# What Does This DUF4198 Surface Ask of a Nanobody?

Arg47 stands out on this site: a positive charge on a target helix, beside a largely greasy surface. What should a binder place against it, and against its neighbours? The target is a DUF4198 domain-containing protein from Sphingomonadales, and the binder is a nanobody. Everything said here about structures and outcomes is a plausible model prediction, not a measurement.

Target sequence: MWRNIAITALIGLSGMQPVSAHAAETYRVQGGLLAQFHIFFDPQKYRDWREGKGGFDEATAVPAKLADVPFLVMVAVGDCKAGANGNCNVTADYTVFDPSGKKVVDNPGRKIWTKAAQREGIVAFSEDPVPAMLQSSDPPGSYRLHVVLHDNNADTTLEMERVLVLEARP

Starting nanobody: EVQLQASGGGLVQPGGSLRLSCAASGIDIDDVLMSWYRQAPGKQREVVATILFLDVTFYQDSVEGRFTISRDMAKNTVYLQMNSLKPEDTAVYFCNALDGPVDGESYWGQGTQVTVSS

Predicted starting complex, target first:
């Protein structure tokens, strides 16, 4: 009993630290900008997240049955700097690297949020969500999805990366 | 019981148009990923178009600009408008619903034949 209590106390002390932006890559605060980088295969997971019912979608493996299944890349931002008209101006550059490290997608200048700055603690979903797909003919392995967010009113950037692992078909 | 009923196939001349329909029952099309697939003779089945949540659409490169996927929530029906049809579009077209992509089920309708005469 005493030894179990000590173990529980150590576990409890390690919990709920601020998420390391590098380790999680789904949540980061940088340069005054808050960002979330989501990958949604499942509409129900998106609705759960939108309604505050779900956690992060940490899809780190793409099973063979999800090859050739389109998904949404969704960025949400908070604390963007309002311009003179009260609107934010946040854009994103997306890049994707294949398992060999070759850049296979270069998609700059996507609109994230150009409307009214949100109230503190509120995130805005990207105005321009990006459909993507890993094909069954693509090399299996790790795909690095990299985003650079620009808060163009603040002249700051925020960088995030997600990794999807495309599994080989049996 | 999930059922997908695809219809609207037929024989058309090159440059013609067809509209495919997929009526769903037993699921709400807003809760799943809806896609059109096709399979030409001797070929593997391939995704043609998908309509995702927020009505975001995805198209295979060979059909983009010619085909339009859409849906009517009141009728629980997905459509594929096919314009400027070419002989290489000749295939059996299948409607697909993917419910819970990680652990869920994929449901298929029966195919509808599209033939573009050369």
């Amino acid at each position: 009993m005493w030894r179990n209590i000590a173990i529980t106390a150590l576990i409890g002390l390690s919990g709920m630290q601020p998420v390391s932006a590098h380790a999680a890559e789904t949540y980061r605060v940088q340069g005054g900008l808050l960002a979330q980088f989501h990958i949604f295969f499942d509409p129900q997971k998106y609705r759960d997240w939108r309604e505050g019912k779900g956690g992060f979608d940490e899809a780190t493996a793409v099973p063979a049955k999800l090859a050739d299944v389109p998904f949404l890349v969704m960025v949400a931002v908070g604390d963007c700097k309002a311009g003179a008209n009260g609107n934010c101006n946040v854009t994103a550059d997306y890049t994707v690297f294949d398992p060999s490290g070759k850049k296979v997608v270069d998609n700059p200048g996507r609109k994230i949020w150009t409307k009214a700055a949100q109230r503190e603690g509120i995130v805005a979903f990207s105005e321009d969500p990006v459909p993507a797909m890993l094909q069954s003919s693509d090399p299996p392995g790790s795909y690095r999805l990299h985003v650079v967010l620009h808060d163009n009113n603040a002249d700051t950037t925020l960088e995030m990366e997600r990794v999807l692992v495309l599994e080989a078909r049996p | 019981e999930v059922q997908l009923q695809a219809s609207g196939g037929g024989l058309v001349q090159p440059g013609g148009s067809l509209r495919l329909s997929c009526a769903a029952s037993g699921i709400d099309i807003d809760d799943v990923l809806m896609s059109w697939y096709r399979q030409a003779p001797g070929k593997q089945r391939e995704v043609v178009a998908t309509i995702l949540f927020l009505d975001v659409t995805f198209y295979q490169d060979s059909v983009e600009g010619r085909f339009t996927i859409s849906r009517d929530m009141a009728k629980n029906t997905v459509y594929l408008q096919m314009n400027s049809l070419k002989p290489e579009d000749t295939a059996v077209y299948f409607c697909n619903a993917l419910d819970g992509p990680v652990d869920g089920e994929s449901y298929w309708g029966q195919g509808t034949q599209v033939t573009v005469s050369s």

Residues are numbered sequentially along each chain, not by an antibody scheme. In the starting model, the binder's Asp31 (CDR1) forms a salt bridge with the target's Arg47. CDR2 supplies most of the greasy contact: Leu52 lies against the target's Pro70, Phe71 and Leu72, while Phe53 meets Phe40, Pro43, Tyr46 and Leu72. CDR3 reaches Phe41, Asp42, Lys65 and Val69. Each round tests a change against the incumbent, the best design so far.

## 1. Gly100 in CDR3

The binder's Gly100 has no side chain and only grazes the target's Asp42. What happens with tyrosine in place of Gly100?

Result: predicted binding is essentially unchanged, and the incumbent stays. Tyr100 now touches the target's Phe41, Asp42, Pro43, Leu66 and Val69. Elsewhere, binder Leu33 trades Pro43 for Pro70, Val47 loses Met133, and Pro101 loses Phe41. The new aromatic contacts are probably offset by these losses.

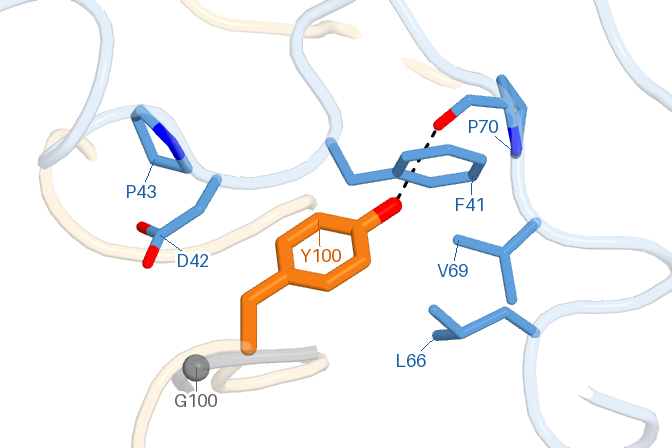
Tyrosine in place of Gly100, with the old side chain gray, the new one orange, and target residues including Phe41, Asp42 and Leu66 blue. In every panel, a dashed line is a polar contact in that particular model; the description keeps to bonds found in a majority of the models.

## 2. Leu54 in CDR2

The binder's Leu54 rests against the target's Tyr46, on the same helix as Arg47 and Arg50. Does a charge belong here, with glutamate in place of Leu54?

Result: this is a better predicted binder and becomes the incumbent. Glu54 keeps the contact with Tyr46, while Leu52 gains Pro131 and Phe53 gains Asp42. A negative charge probably suits a helix carrying two arginines, although no salt bridge from Glu54 appears in this round.

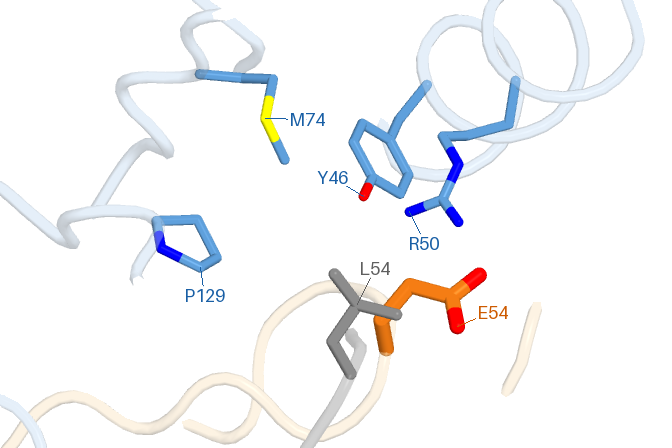
Glutamate in place of Leu54, shown with the target's Tyr46, Arg50, Met74 and Pro129.

## 3. Leu52 and Pro101 together

The binder's Leu52 (CDR2) sits against the target's Pro70 and Pro131; Pro101 (CDR3) touches Phe41, Asp42 and Leu66. Can both take larger side chains, with tryptophan in place of Leu52 and methionine in place of Pro101?

Result: the predicted effect is strongly negative, so the incumbent stays. The model finds no placement it trusts, leaving no new contacts to interpret. Tryptophan's bulk may be a problem, but this pair cannot say which replacement is responsible.

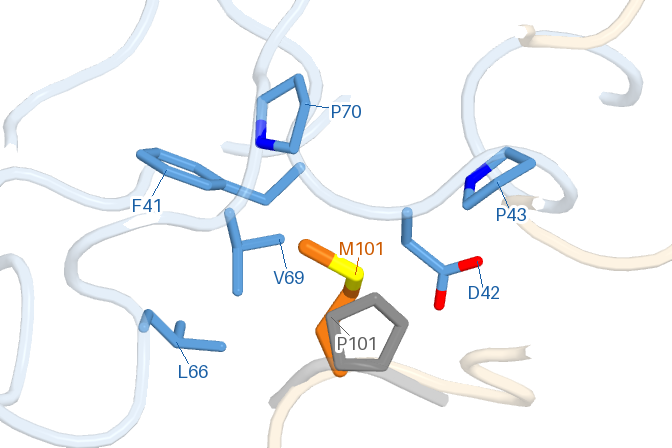
Methionine in place of Pro101, shown with the target's Phe41, Asp42, Pro43, Leu66, Val69 and Pro70.

## 4. Leu52 alone

Suppose size and greasiness barely change. Is isoleucine in place of Leu52 an even trade against the target's Pro70 and Pro131?

Result: predicted affinity is lower, and the incumbent stays. Again the model offers no reliable placement, so the lost contacts cannot be traced. Since isoleucine is as greasy as leucine and equal in size, the difference in side-chain shape is a likely reason.

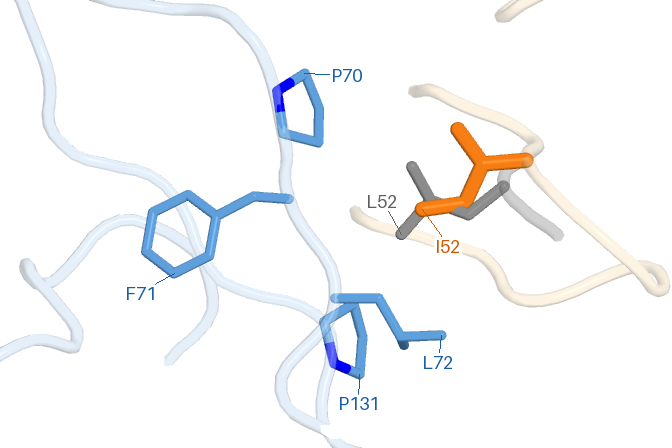
Isoleucine in place of Leu52, shown with the target's Pro70, Phe71, Leu72 and Pro131.

## 5. Phe58 and Gly104 together

The binder's Phe58, late in CDR2, covers the target's Pro70, Pro131 and Met133; Gly104 in CDR3 brushes Lys65. How much changes with valine in place of Phe58 and serine in place of Gly104?

Result: predicted binding holds level, and the incumbent stays. Val58 keeps both prolines but gives up Met133, which Val47 also loses. Ser104 makes only slight contact with Lys65 and Leu66, while Glu54 gains a hydrogen bond to Tyr46. The smaller valine probably still covers enough greasy surface, though the two replacements are not separated.

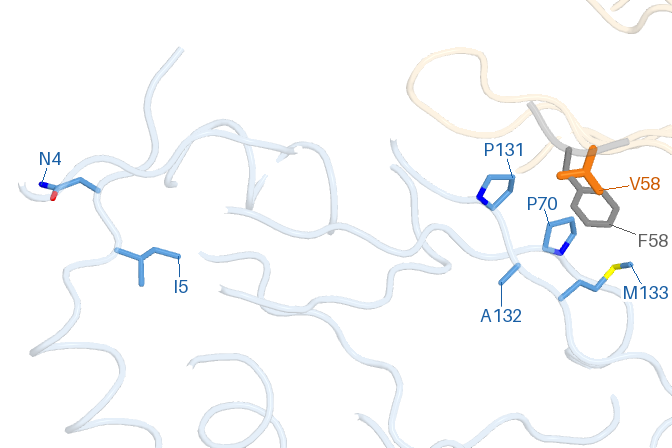
Valine in place of Phe58, shown with target residues including Pro70, Pro131 and Met133.

## 6. Leu33 in CDR1

The binder's Leu33 leans on the target's Pro43. Is there room for a ring, with tyrosine in place of Leu33?

Result: a large predicted loss, and the incumbent stays. The complex has no dependable modelled placement, so the contacts do not explain the drop. Tyrosine is bulkier and more polar than leucine, and either property may be unwelcome here.

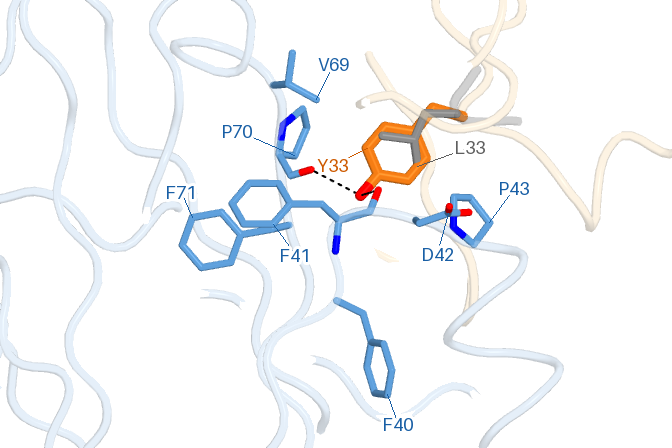
Tyrosine in place of Leu33, shown with target residues including Phe41, Pro43, Val69 and Pro70.

## 7. Leu33 and Tyr59 together

What about a side chain of leucine's own size? This round puts isoleucine in place of Leu33 and leucine in place of Tyr59, a CDR2 residue with no steady target contact.

Result: there is no real predicted change, and the incumbent stays. Ile33 keeps the target's Pro43 and adds Val69, while position 59 remains without steady contact. Similar size and greasiness probably make position 33 tolerant of this replacement, although the pair was tested only together.

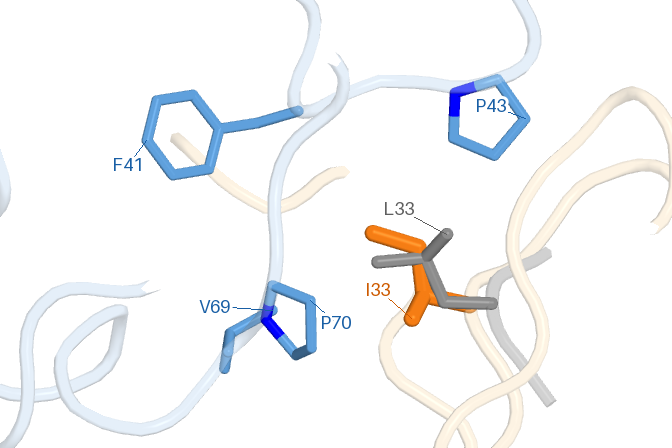
Isoleucine in place of Leu33, shown with the target's Phe41, Pro43, Val69 and Pro70.

## 8. Phe53 in CDR2

The binder's Phe53 touches six target residues: Phe40, Phe41, Asp42, Pro43, Tyr46 and Leu72. Is an aromatic ring needed there, or will methionine in place of Phe53 serve?

Result: predicted binding is greatly improved, and this design becomes the incumbent. Met53 lets go of Phe41 and Asp42 but keeps the other four. Asp31 also gains contact with Gln44, and Glu54 gains a hydrogen bond to Tyr46. A slimmer, flexible greasy chain may fit this spot better than a rigid ring.

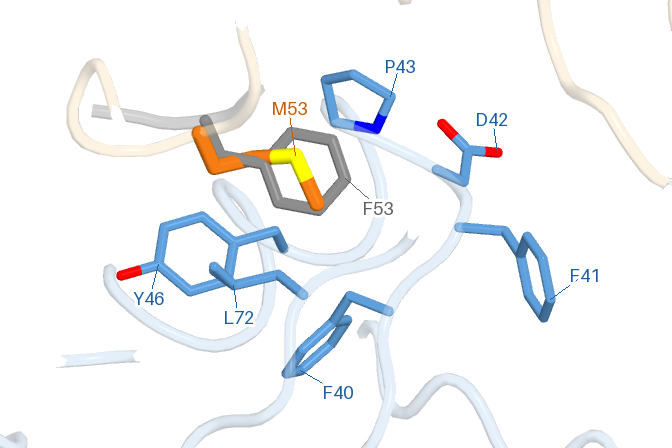
Methionine in place of Phe53, shown with the target's Phe40, Phe41, Asp42, Pro43, Tyr46 and Leu72.

## 9. Gly100 again

The incumbent now carries Glu54 and Met53. Does that alter the answer for tyrosine in place of Gly100?

Result: predicted affinity is about the same, so the incumbent stays. Tyr100 reaches the target's Phe41, Asp42 and Leu66, but Pro101 loses Phe41 and Leu66, and the backbone of Val102 loses its hydrogen bond to Lys65. As before, gains and losses seem to cancel.

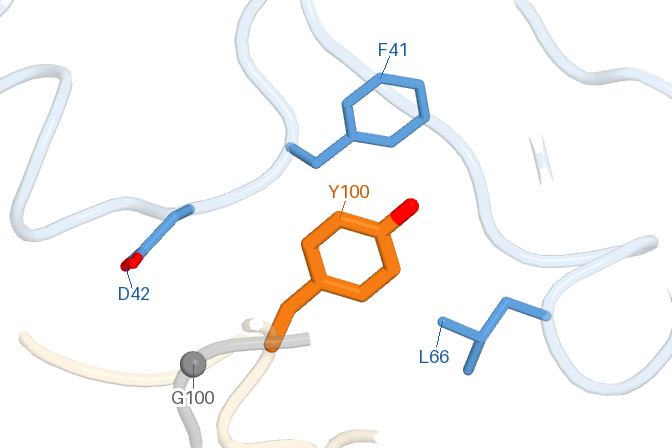
Tyrosine in place of Gly100 in the later design, shown with the target's Phe41, Asp42 and Leu66.

## 10. Asp31 and Leu52 together

The binder's Asp31 bridges to the target's Arg47 and touches Gln44; Leu52 lies on Pro70, Phe71 and Pro131. What follows from glutamate in place of Asp31 and lysine in place of Leu52?

Result: this is a far poorer predicted binder, and the incumbent stays. No trustworthy placement emerges. Glutamate keeps the negative charge, whereas lysine brings a positive charge to a greasy patch, so lysine is the likelier culprit; the round does not prove it.

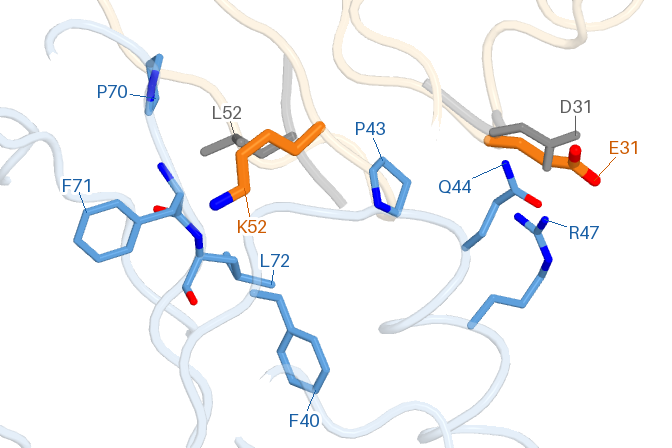
Glutamate in place of Asp31 and lysine in place of Leu52, laid onto the earlier design's pose, with target residues including Arg47, Gln44, Pro70 and Phe71.

## 11. Leu52 with a ring

If the patch is greasy, might it welcome phenylalanine in place of Leu52?

Result: the predicted effect is severely negative, and the incumbent stays. Phe52 keeps the target's Phe71 and gains Pro43 and Leu72, but loses Pro70 and Pro131. Asp31 loses contact with Gln44, and Met53 loses Phe40 and Leu72. The larger ring probably disturbs its neighbours.

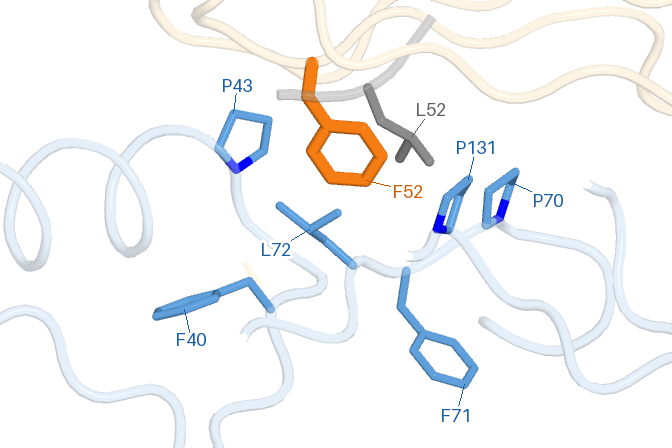
Phenylalanine in place of Leu52, shown with the target's Phe40, Pro43, Pro70, Phe71, Leu72 and Pro131.

## 12. Thr50 in CDR2

The binder's Thr50 touches the target's Pro70. Does its extra methyl group matter, or is serine in place of Thr50 enough?

Result: predicted binding barely moves, and the incumbent stays. Ser50 still meets Pro70, and Leu52 gains Leu72. The small difference in size seems to matter little here.

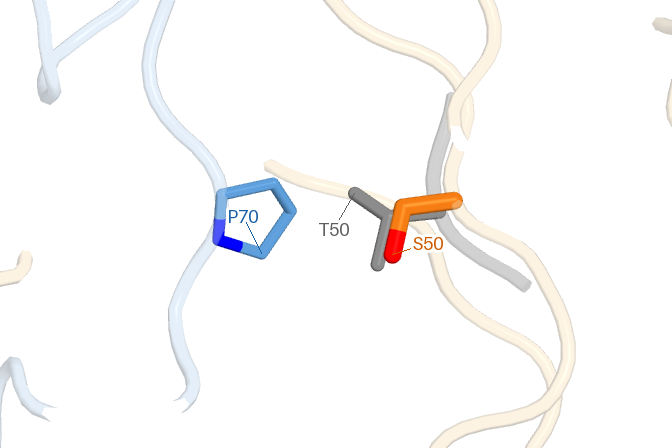
Serine in place of Thr50, shown with the target's Pro70.

## 13. Leu33 once more

Methionine serves well at position 53. Does it also serve in place of Leu33?

Result: a predicted loss, and the incumbent stays. Met33 gives up the target's Pro43 and touches Phe41, Val69 and Pro70 instead. More contacts do not mean stronger predicted binding; the longer side chain may simply suit this spot less well.

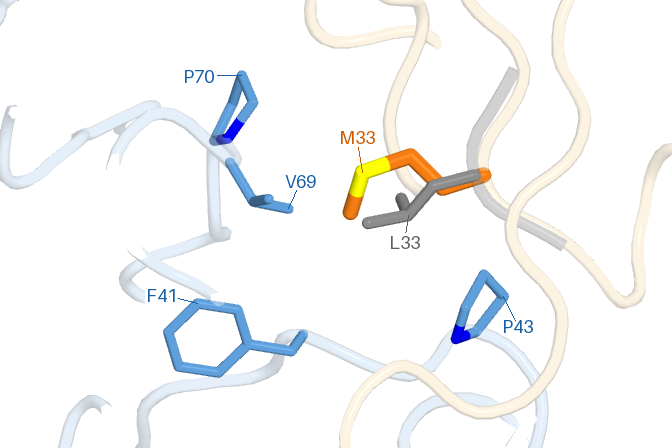
Methionine in place of Leu33, shown with the target's Phe41, Pro43, Val69 and Pro70.

## 14. Gly100 and Pro101 together

Tyr100 has twice cost Pro101 some of its contacts. What if both change, with tyrosine in place of Gly100 and threonine in place of Pro101?

Result: predicted affinity is higher, and this design becomes the incumbent. Tyr100 covers the target's Phe41 and Asp42, while Thr101 only skims Asp42 and Gln44. The backbone hydrogen bond to Lys65 passes from Val102 to Asp103. Tyrosine alone brought no gain, so the benefit probably comes from threonine or from the pairing; threonine alone is untested.

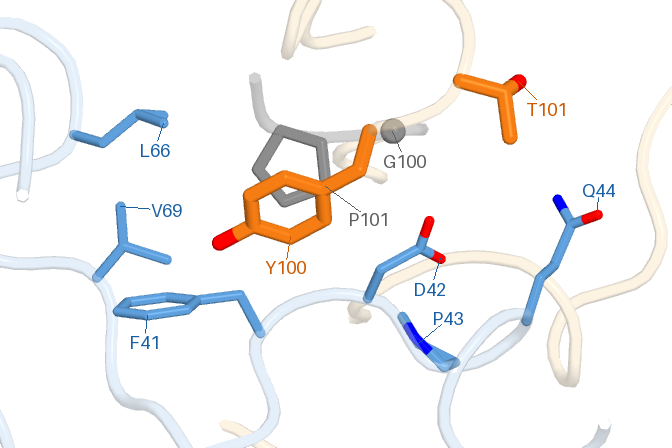
Tyrosine in place of Gly100 and threonine in place of Pro101, with the old binder laid onto the new pose and target residues including Phe41, Asp42 and Gln44.

## 15. Tyr100 under test

With Thr101 in place, does position 100 need its aromatic ring, or only grease? The replacement is isoleucine in place of Tyr100.

Result: this is a poorer predicted binder, and the incumbent stays. Ile100 still touches the target's Phe41 and Asp42. Leu33 gains Pro43, but Leu52 loses Phe71. The missing aromatic ring is a plausible reason, since the direct contacts look alike.

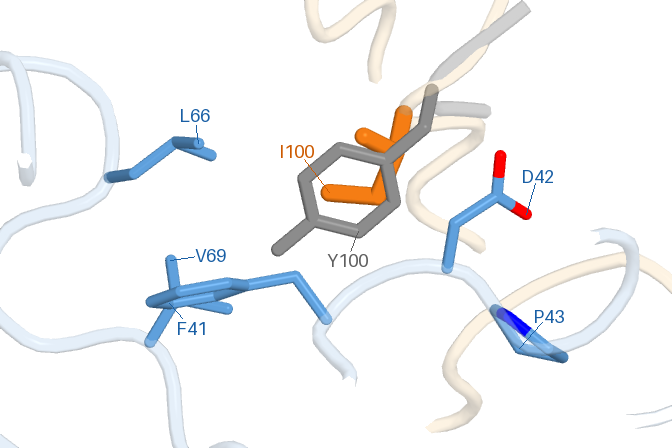
Isoleucine in place of Tyr100, shown with the target's Phe41, Asp42, Pro43, Leu66 and Val69.

## 16. Leu33 and Leu52 together

Could a ring with a polar group succeed at position 52? This round places tyrosine in place of Leu52 and isoleucine in place of Leu33.

Result: predicted binding is sharply reduced, and the incumbent stays. Tyr52 makes a hydrogen bond to the backbone of the target's Phe40 and touches Pro43 and Leu72, but loses Pro70, Phe71 and Pro131. Ile33 sits on Pro43. The whole pose shifts: Asp31 loses Gln44, and Glu54 loses its hydrogen bond to Tyr46. Tyrosine's bulk is the likelier cause, though the pair is not separated.

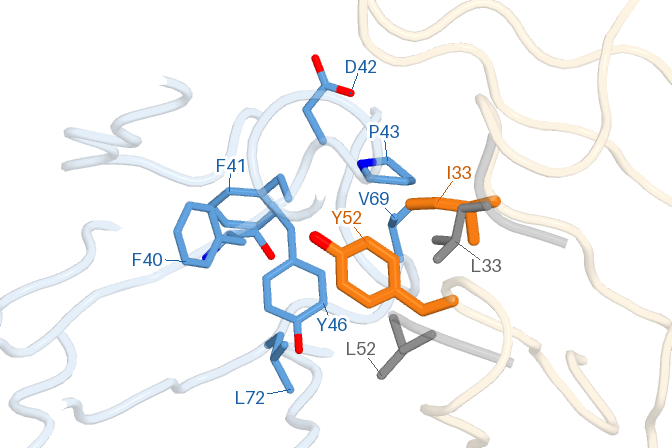
Tyrosine in place of Leu52 and isoleucine in place of Leu33, shown with target residues including Phe40, Pro43, Tyr46 and Leu72.

## The design that stands

The best predicted binder is the incumbent from round 14, carrying Met53, Glu54, Tyr100 and Thr101. Its predicted gain over the start is large.

Final nanobody: EVQLQASGGGLVQPGGSLRLSCAASGIDIDDVLMSWYRQAPGKQREVVATILMEDVTFYQDSVEGRFTISRDMAKNTVYLQMNSLKPEDTAVYFCNALDYTVDGESYWGQGTQVTVSS

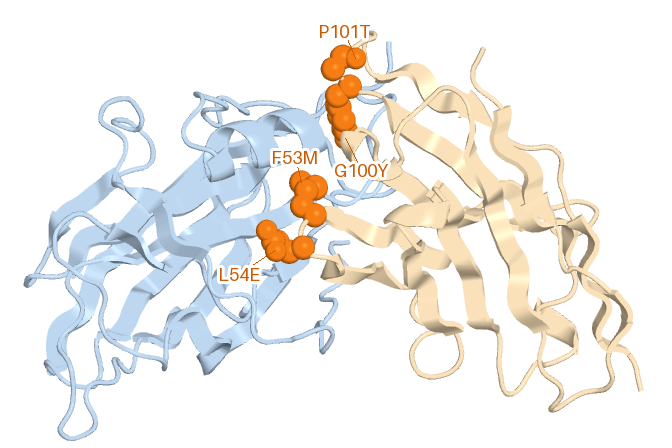
The whole final complex, with the target pale blue, the binder pale orange, and the side chains that differ from the start as orange spheres.

## What does this target want from a binder?

The predictions favor leucine at position 52, against the target's Pro70, Phe71 and Pro131. Isoleucine and phenylalanine each lower predicted binding on their own; tryptophan, lysine and tyrosine also fail, but only alongside other changes. Position 33 favors a compact greasy side chain: tyrosine and methionine do worse, while isoleucine holds level in one pair.

Position 53 favors flexible methionine over phenylalanine, against Phe40, Pro43, Tyr46 and Leu72. Next to it, glutamate at 54 suits the arginine-bearing helix, and the final model shows it bonded to Tyr46 and bridged to Arg50. Asp31 is worth keeping for Arg47; glutamate there remains unresolved.

In CDR3, tyrosine at 100 pays off only with threonine at 101, and isoleucine is then a poorer substitute. Positions 50 and 58 look more forgiving: serine at 50 holds level, as does valine at 58 when paired with Ser104. What should be avoided? Chiefly, bulk or charge at position 52, and counting contacts as though each new one must help.